Student: The target is a DUF3553 domain-containing protein from Chloroflexota, with this sequence: MEAAVTSRLPQPNSTAEPPRPAVRPSEPQFRTGQKVRHAKFGDGVVIESKLTGADEEVAVAFADYGIKKLAASMAKLEVLS

The starting nanobody, numbered sequentially along its chain, is: QVQLVESGGGLVQAGGSLRLSCAASGLTFSTYYPGWFRQAPGKEREFVAAINRGGIPNYADSVKGRFTISRDNSKNTQYLQMNSLKPEDTAVYYCAAFWFATGKRKSAELYWGQGTQVTVSS

Computed backbone of the complex, before any changes:
Amino acid sequence: MEAAVTSRLPQPNSTAEPPRPAVRPSEPQFRTGQKVRHAKFGDGVVIESKLTGADEEVAVAFADYGIKKLAASMAKLEVLS
Amino acid sequence: QVQLVESGGGLVQAGGSLRLSCAASGLTFSTYYPGWFRQAPGKEREFVAAINRGGIPNYADSVKGRFTISRDNSKNTQYLQMNSLKPEDTAVYYCAAFWFATGKRKSAELYWGQGTQVTVSS
């Protein structure tokens, strides 16, 4: 379900919630220009991030793996700065 | 010092074409991916296009089939060819570079140009 490593957890928002599930983000956890690390792809820079309903799609530029579109819940991205 | 300088913006009628250029200095062409973003009045800056070192482009859905990103490594310059322009393409267009340090520990940065205005009239 949730694979992204972030410290973003707000309390559950007031829209679209019951029966009481996992917290859905109300804003993207990642922003253009953030430096991130992926265990396989190494260090990268966030190009853009968009909410996709229950998840977030993060496009990241990696030095040796090109541009990857990753599901925030699965990618386990670590924010470096 | 890294510098990105855009040119080629202007006023064009709907259906028309423009080509934006961005000259980079202070960066070696093999150390960055070129990109373009844009910001319309009252909106957040949004991704338009980027191209990796292997020449594989990525485009925002709103511009696919109409815009083409390219680069000329010998001139350290990137381009955005914009065809079939629509009034909703009106924005300030920003050249971007996704830069990666080489060496034992990789690092990454995002550099921006100052922007060039594109206005598409109906």
């Amino acid at each position: 379900m949730e694979a992204a490593v972030t410290s973003r957890l707000p309390q559950p928002n007031s829209t679209a919630e019951p029966p009481r599930p996992a917290v859905r983000p109300s804003e993207p956890q990642f922003r253009t220009g953030q430096k991130v690390r992926h265990a396989k792809f190494g260090d990268g820079v966030v190009i853009e991030s968009k909410l996709t309903g229950a998840d977030e799609e993060v496009a990241v530029a990696f030095a040796d793996y090109g541009i990857k579109k990753l599901a925030a819940s699965m990618a386990k991205l670590e924010v470096l700065s | 010092q890294v510098q990105l300088v855009e040119s080629g913006g202007g006023l064009v009628q709907a259906g028309g074409s423009l080509r934006l250029s961005c000259a980079a200095s202070g960066l070696t062409f093999s150390t960055y991916y070129p990109g373009w973003f844009r910001q319309a009045p009252g909106k957040e800056r949004e991704f338009v296009a980027a191209i990796n070192r292997g020449g594989i482009p990525n485009y925002a859905d709103s511009v696919k089939g109409r815009f083409t990103i390219s680069r000329d490594n010998s001139k350290n310059t990137q381009y955005l060819q914009m065809n079939s322009l629509k009034p909703e393409d009106t924005a300030v267009y920003y050249c971007a570079a996704f830069w990666f340090a080489t060496g034992k520990r990789k690092s990454a940065e995002l550099y921006w140009g100052q922007g060039t205005q594109v206005t598409v009239s109906s």

Tutor: The structures and effects discussed here come from a computational model and, however plausible, have not been verified by measurement.

Student: What do the binder mutations Y33F in CDR1 and A108P in CDR3 do together?

Tutor: They are predicted to be tolerated, and the starting design remains the reference. Y33 lies against target A61, F62, G66 and I67, with hydrogen bonds to the backbone of F62, A63 and G66. Phenylalanine lacks the hydroxyl and keeps only the packing on A61 and G66. Proline extends position 108's contact from target G44 and V45 to K35 and D43, which may compensate.

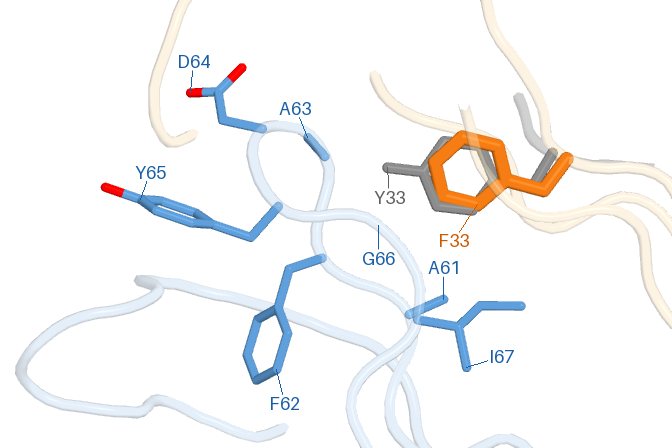
Y33F beside target A61 to I67, with the old side chain gray, the new one orange and the target's residues blue. Each close-up shows one of several predicted models, with close polar atoms joined by dashes; some don't hold up in repeat predictions, and the text doesn't count them.

Student: And Y33E alone?

Tutor: It is inferior by the score. The model cannot place this variant reliably, so its contacts are unknown. A charged carboxylate is probably a poor substitute for a ring lying against nonpolar groups and backbone.

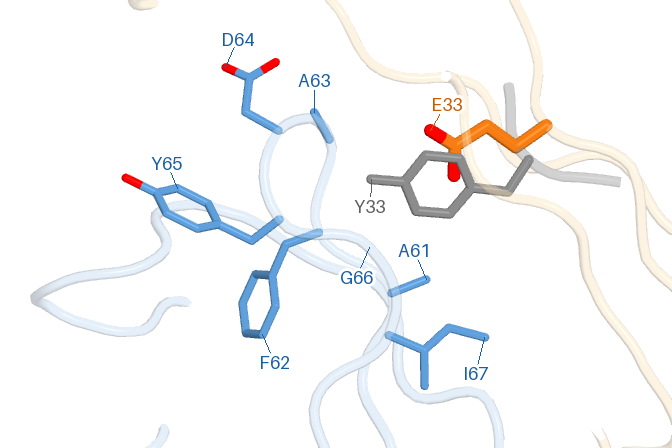
Y33E beside target A61 to I67.

Student: What about Y33W with A108M?

Tutor: The pair is level with the reference. Tryptophan rests on target A61, A63 and G66, without tyrosine's hydrogen bonds. Methionine keeps target V45, leaves G44 and reaches A61, F62 and A63, while binder F100 loses A61 and F62. One greasy side chain seems to take over from another.

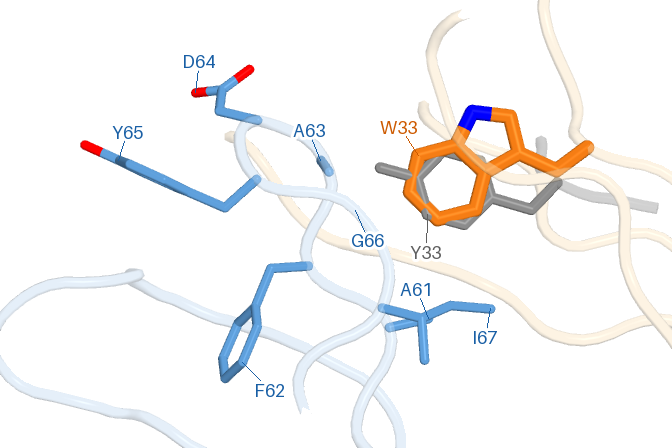
Y33W beside target A61 to I67.

Student: How do F100Y and K106R, both in CDR3, fare?

Tutor: Together they are predicted to be damaging. Arginine preserves lysine's salt bridge to target D64. But where F100 covers target A61, F62 and A63, tyrosine retains only A63. Its hydroxyl may be hard to accommodate there, though this trial cannot separate the mutations.

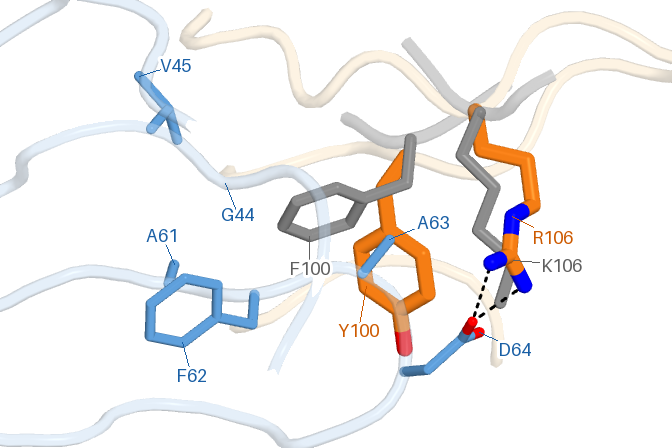
F100Y and K106R with target G44, V45 and A61 to D64.

Student: Suppose K106R comes with Y33F instead?

Tutor: That is predicted to be tolerated, with no gain. F33 again keeps only target A61 and G66. R106 touches target A63 and pairs with D64, while binder R53 loses its own salt bridge to D64. Since arginine is acceptable here, suspicion for the previous trial leans toward F100Y.

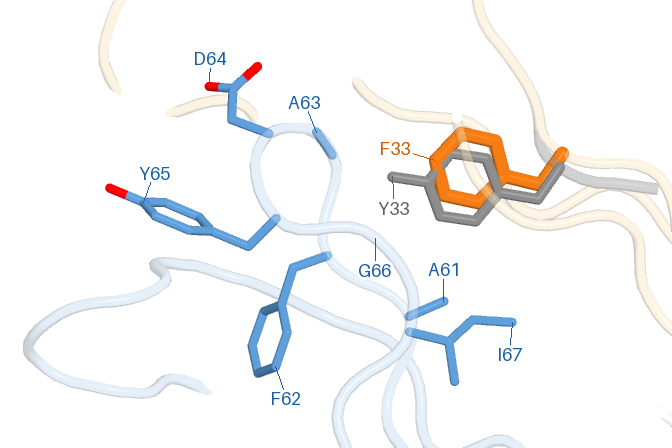
Y33F beside target A61 to I67.

Student: What happens with Y33I and A108D?

Tutor: The variant is far inferior by the score, with no dependable binding pose. Isoleucine removes the flat ring from position 33, and aspartate puts a charge where alanine meets target G44 and V45, near the acidic D43. Either could be responsible.

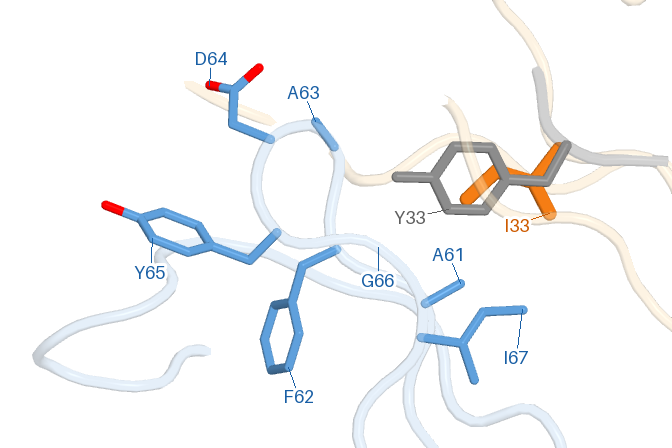
Y33I beside target A61 to I67, with the variant overlaid on the earlier design's pose.

Student: And N58Y, in CDR2?

Tutor: This is predicted to be advantageous, and it becomes the reference. Asparagine touches only target I67. Tyrosine keeps that contact, spreads onto target A59 and K69, and forms a hydrogen bond with E48. These strand residues seem to suit a ring with a polar tip, which can cover nonpolar atoms while engaging a carboxylate.

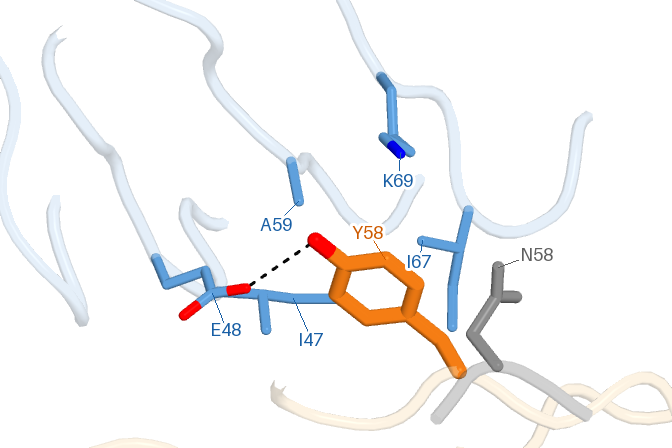
N58Y with target I47, E48, A59, I67 and K69.

Student: What does A50G in CDR2 do alongside F100Y?

Tutor: The predicted damage is large, and the model finds no trustworthy arrangement for the complex. Binder A50 only grazes target I67, but glycine could loosen the binder's own structure. F100Y again alters the ring covering target A61 to A63. Their shares cannot be separated.

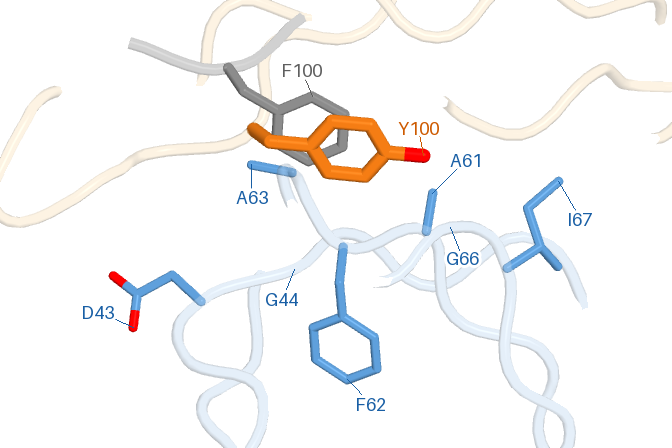
F100Y with target D43, G44, A61 to A63, G66 and I67, the variant superimposed on the earlier design's pose.

Student: How do Y33F and K106R behave with Y58 present?

Tutor: The score is essentially unchanged, so neither is kept. F33 packs against target A61, F62, A63 and G66 without the hydrogen bonds, suggesting that the ring matters more than the hydroxyl. In this reference K106 merely brushes target D43, and arginine finds no lasting partner.

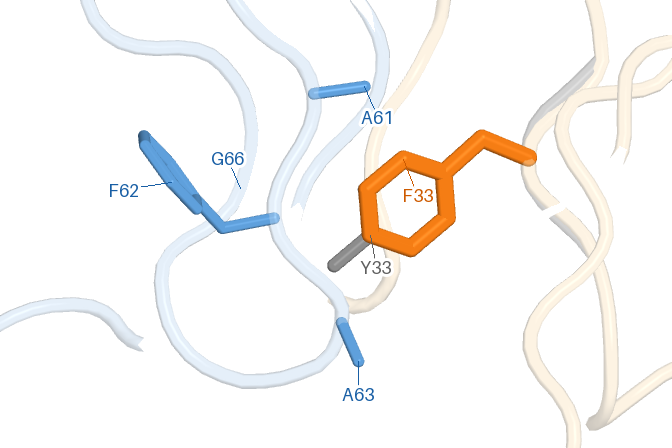
Y33F with target A61, F62, A63 and G66, the old binder overlaid on the new pose.

Student: What about F98I, in CDR3?

Tutor: It is superior by the score and is carried forward. Phenylalanine touches target V45, I47 and A61, whereas isoleucine touches only A61, and binder L110 gains contact with V45. The smaller side chain may let its neighbors settle differently, but the contacts do not clearly explain the gain.

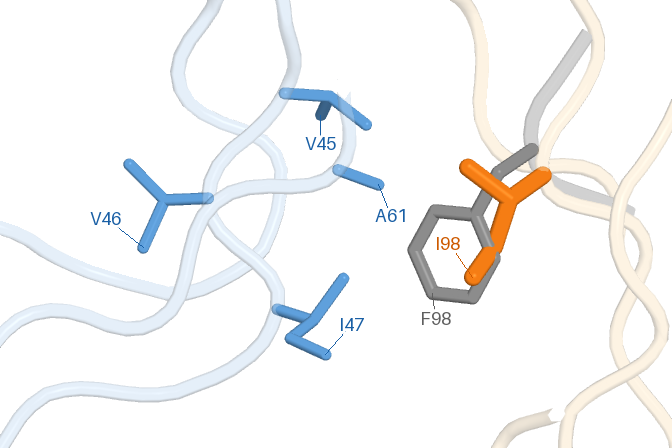
F98I with target V45, V46, I47 and A61.

Student: And A108Y?

Tutor: That mutation is predicted to be damaging. Tyrosine keeps target G44 and V45, adds packing and hydrogen bonds at D43 and A63, and bonds through its own backbone to K35. Binder N52 and R53 also gain contacts, with target I67 and D64 respectively. However, binder Y33 loses target F62, and F100 loses A61 and F62. The bulky ring may displace packing worth more than it adds, although methionine's intrusion was tolerated alongside Y33W.

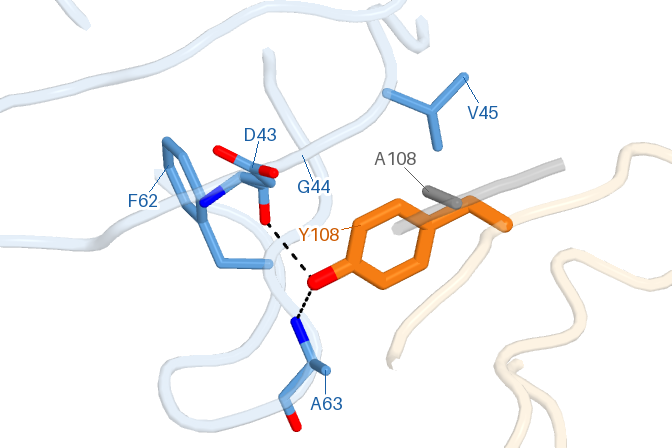
A108Y with target D43, G44, V45, F62 and A63.

Student: What comes of T102P with A108P, both in CDR3?

Tutor: The pair is predicted to be advantageous and forms the new reference. Position 102 has no persistent target contact before or after. P108 adds target D43 to alanine's G44 and V45, while binder Y33 loses target I67. Prolines restrict the backbone and may hold the loop in a suitable shape, but neither can be credited alone.

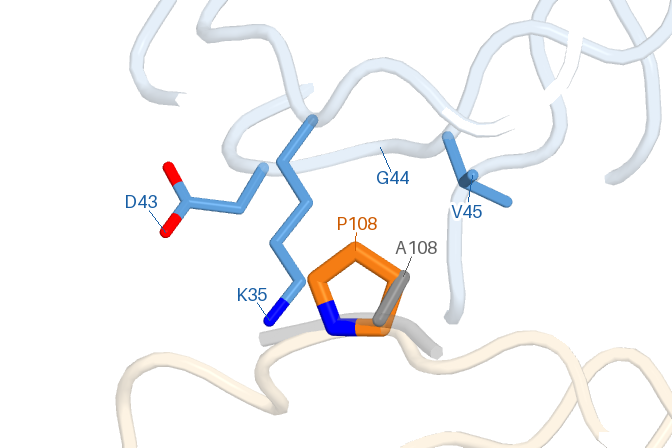
A108P with target K35, D43, G44 and V45.

Student: How does R53N, in CDR2, compare?

Tutor: It is predicted to be tolerated, leaving the reference as it is. Arginine packs and forms a salt bridge with target D64, and hydrogen-bonds to the backbone of A63 and D64. Asparagine gives all this up, while binder Y33 picks up packing on A63. Polar contacts on this target loop may gain little over contact with water.

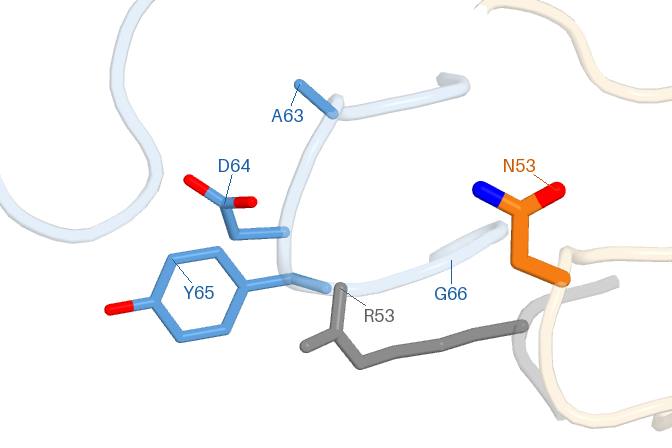
R53N beside target A63 to G66.

Student: And F100M?

Tutor: Methionine is inferior by the score. It holds target A63 but loses A61 and F62. Binder P108 gains A63, yet Y33 loses its packing on target A61 and its hydrogen bonds to F62 and A63. The rigid phenyl ring probably both covers this patch and helps position Y33.

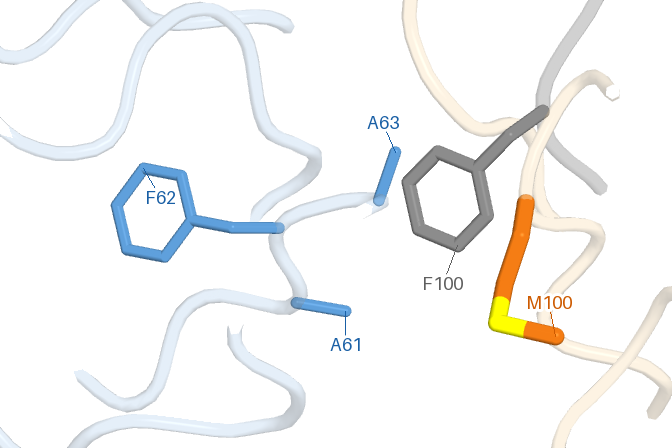
F100M with target A61, F62 and A63.

Student: What about I98F together with S107L in CDR3?

Tutor: This combination is superior by the score and becomes the reference. F98 regains target V45 and I47 alongside A61. Serine 107 hardly reaches target D43, whereas leucine lies against K35, presumably along its hydrocarbon stem. Binder Y33 recovers target I67, K104 pairs with target D64, and binder R105 no longer sits near the like-charged target R37. Binder F37 loses target I47, and K106 loses target A63. Since isoleucine was favored earlier, the gain may come from leucine or from the changed loop context.

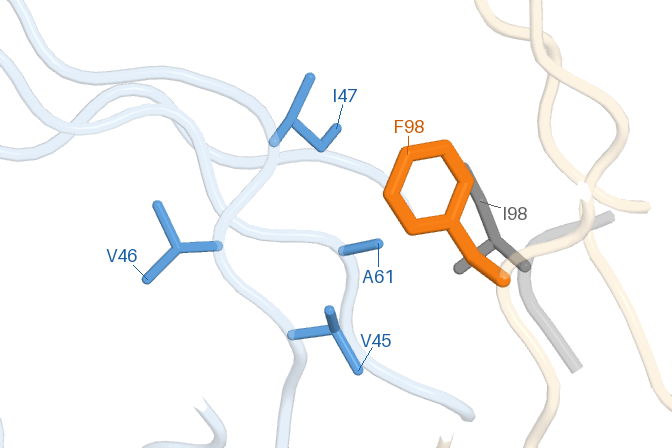
I98F with target V45, V46, I47 and A61.

Student: What do Y58K and the CDR3 mutation E109P do?

Tutor: They are predicted to be severely damaging, and no convincing pose emerges. Lysine replaces the ring that engages target E48, A59, I67 and K69, bringing a positive charge near K69. Proline removes E109's salt bridge to target K35 and constrains the loop further. Either or both could account for the loss.

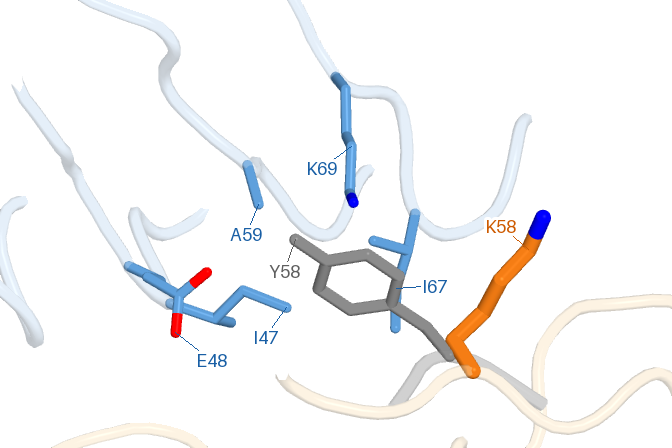
Y58K with target I47, E48, A59, I67 and K69.

Student: Which design is best overall?

Tutor: The one carrying N58Y, T102P, S107L and A108P, with position 98 back to phenylalanine. It is far superior to the start by the score, and its interface is modelled with confidence: QVQLVESGGGLVQAGGSLRLSCAASGLTFSTYYPGWFRQAPGKEREFVAAINRGGIPYYADSVKGRFTISRDNSKNTQYLQMNSLKPEDTAVYYCAAFWFAPGKRKLPELYWGQGTQVTVSS

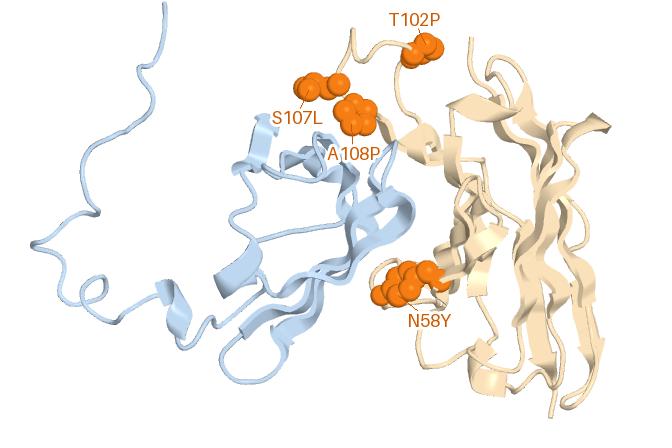
The whole final complex, with the target pale blue, the binder pale orange and side chains that differ from the start as orange spheres.

Student: So what does this target want from a binder?

Tutor: The predictions favor nonpolar cover over target V45, I47, A61 to A63 and I67. That means an aromatic ring at binder 33, phenylalanine at 100, and phenylalanine or isoleucine at 98, depending on context. Tyrosine at 58 extends the interface to target E48, A59 and K69. A compact residue at 108 suits target D43 to V45, and leucine at 107 and proline at 102 each belong to a favorable pair of mutations.

Binder framework residues F37, F47 and W112 add packing, untested by mutation. Salt bridges join binder E109, K104 and D61 to target K35, D64 and K50 respectively, though the one made by binder R53 appears dispensable.

The predictions disfavor glutamate at 33, methionine at 100 and tyrosine at 108. Tyrosine at 100 is suspect too, as are the pairs Y33I with A108D and Y58K with E109P. Above all, they favor keeping the aromatic packing intact over adding polar contacts at its expense.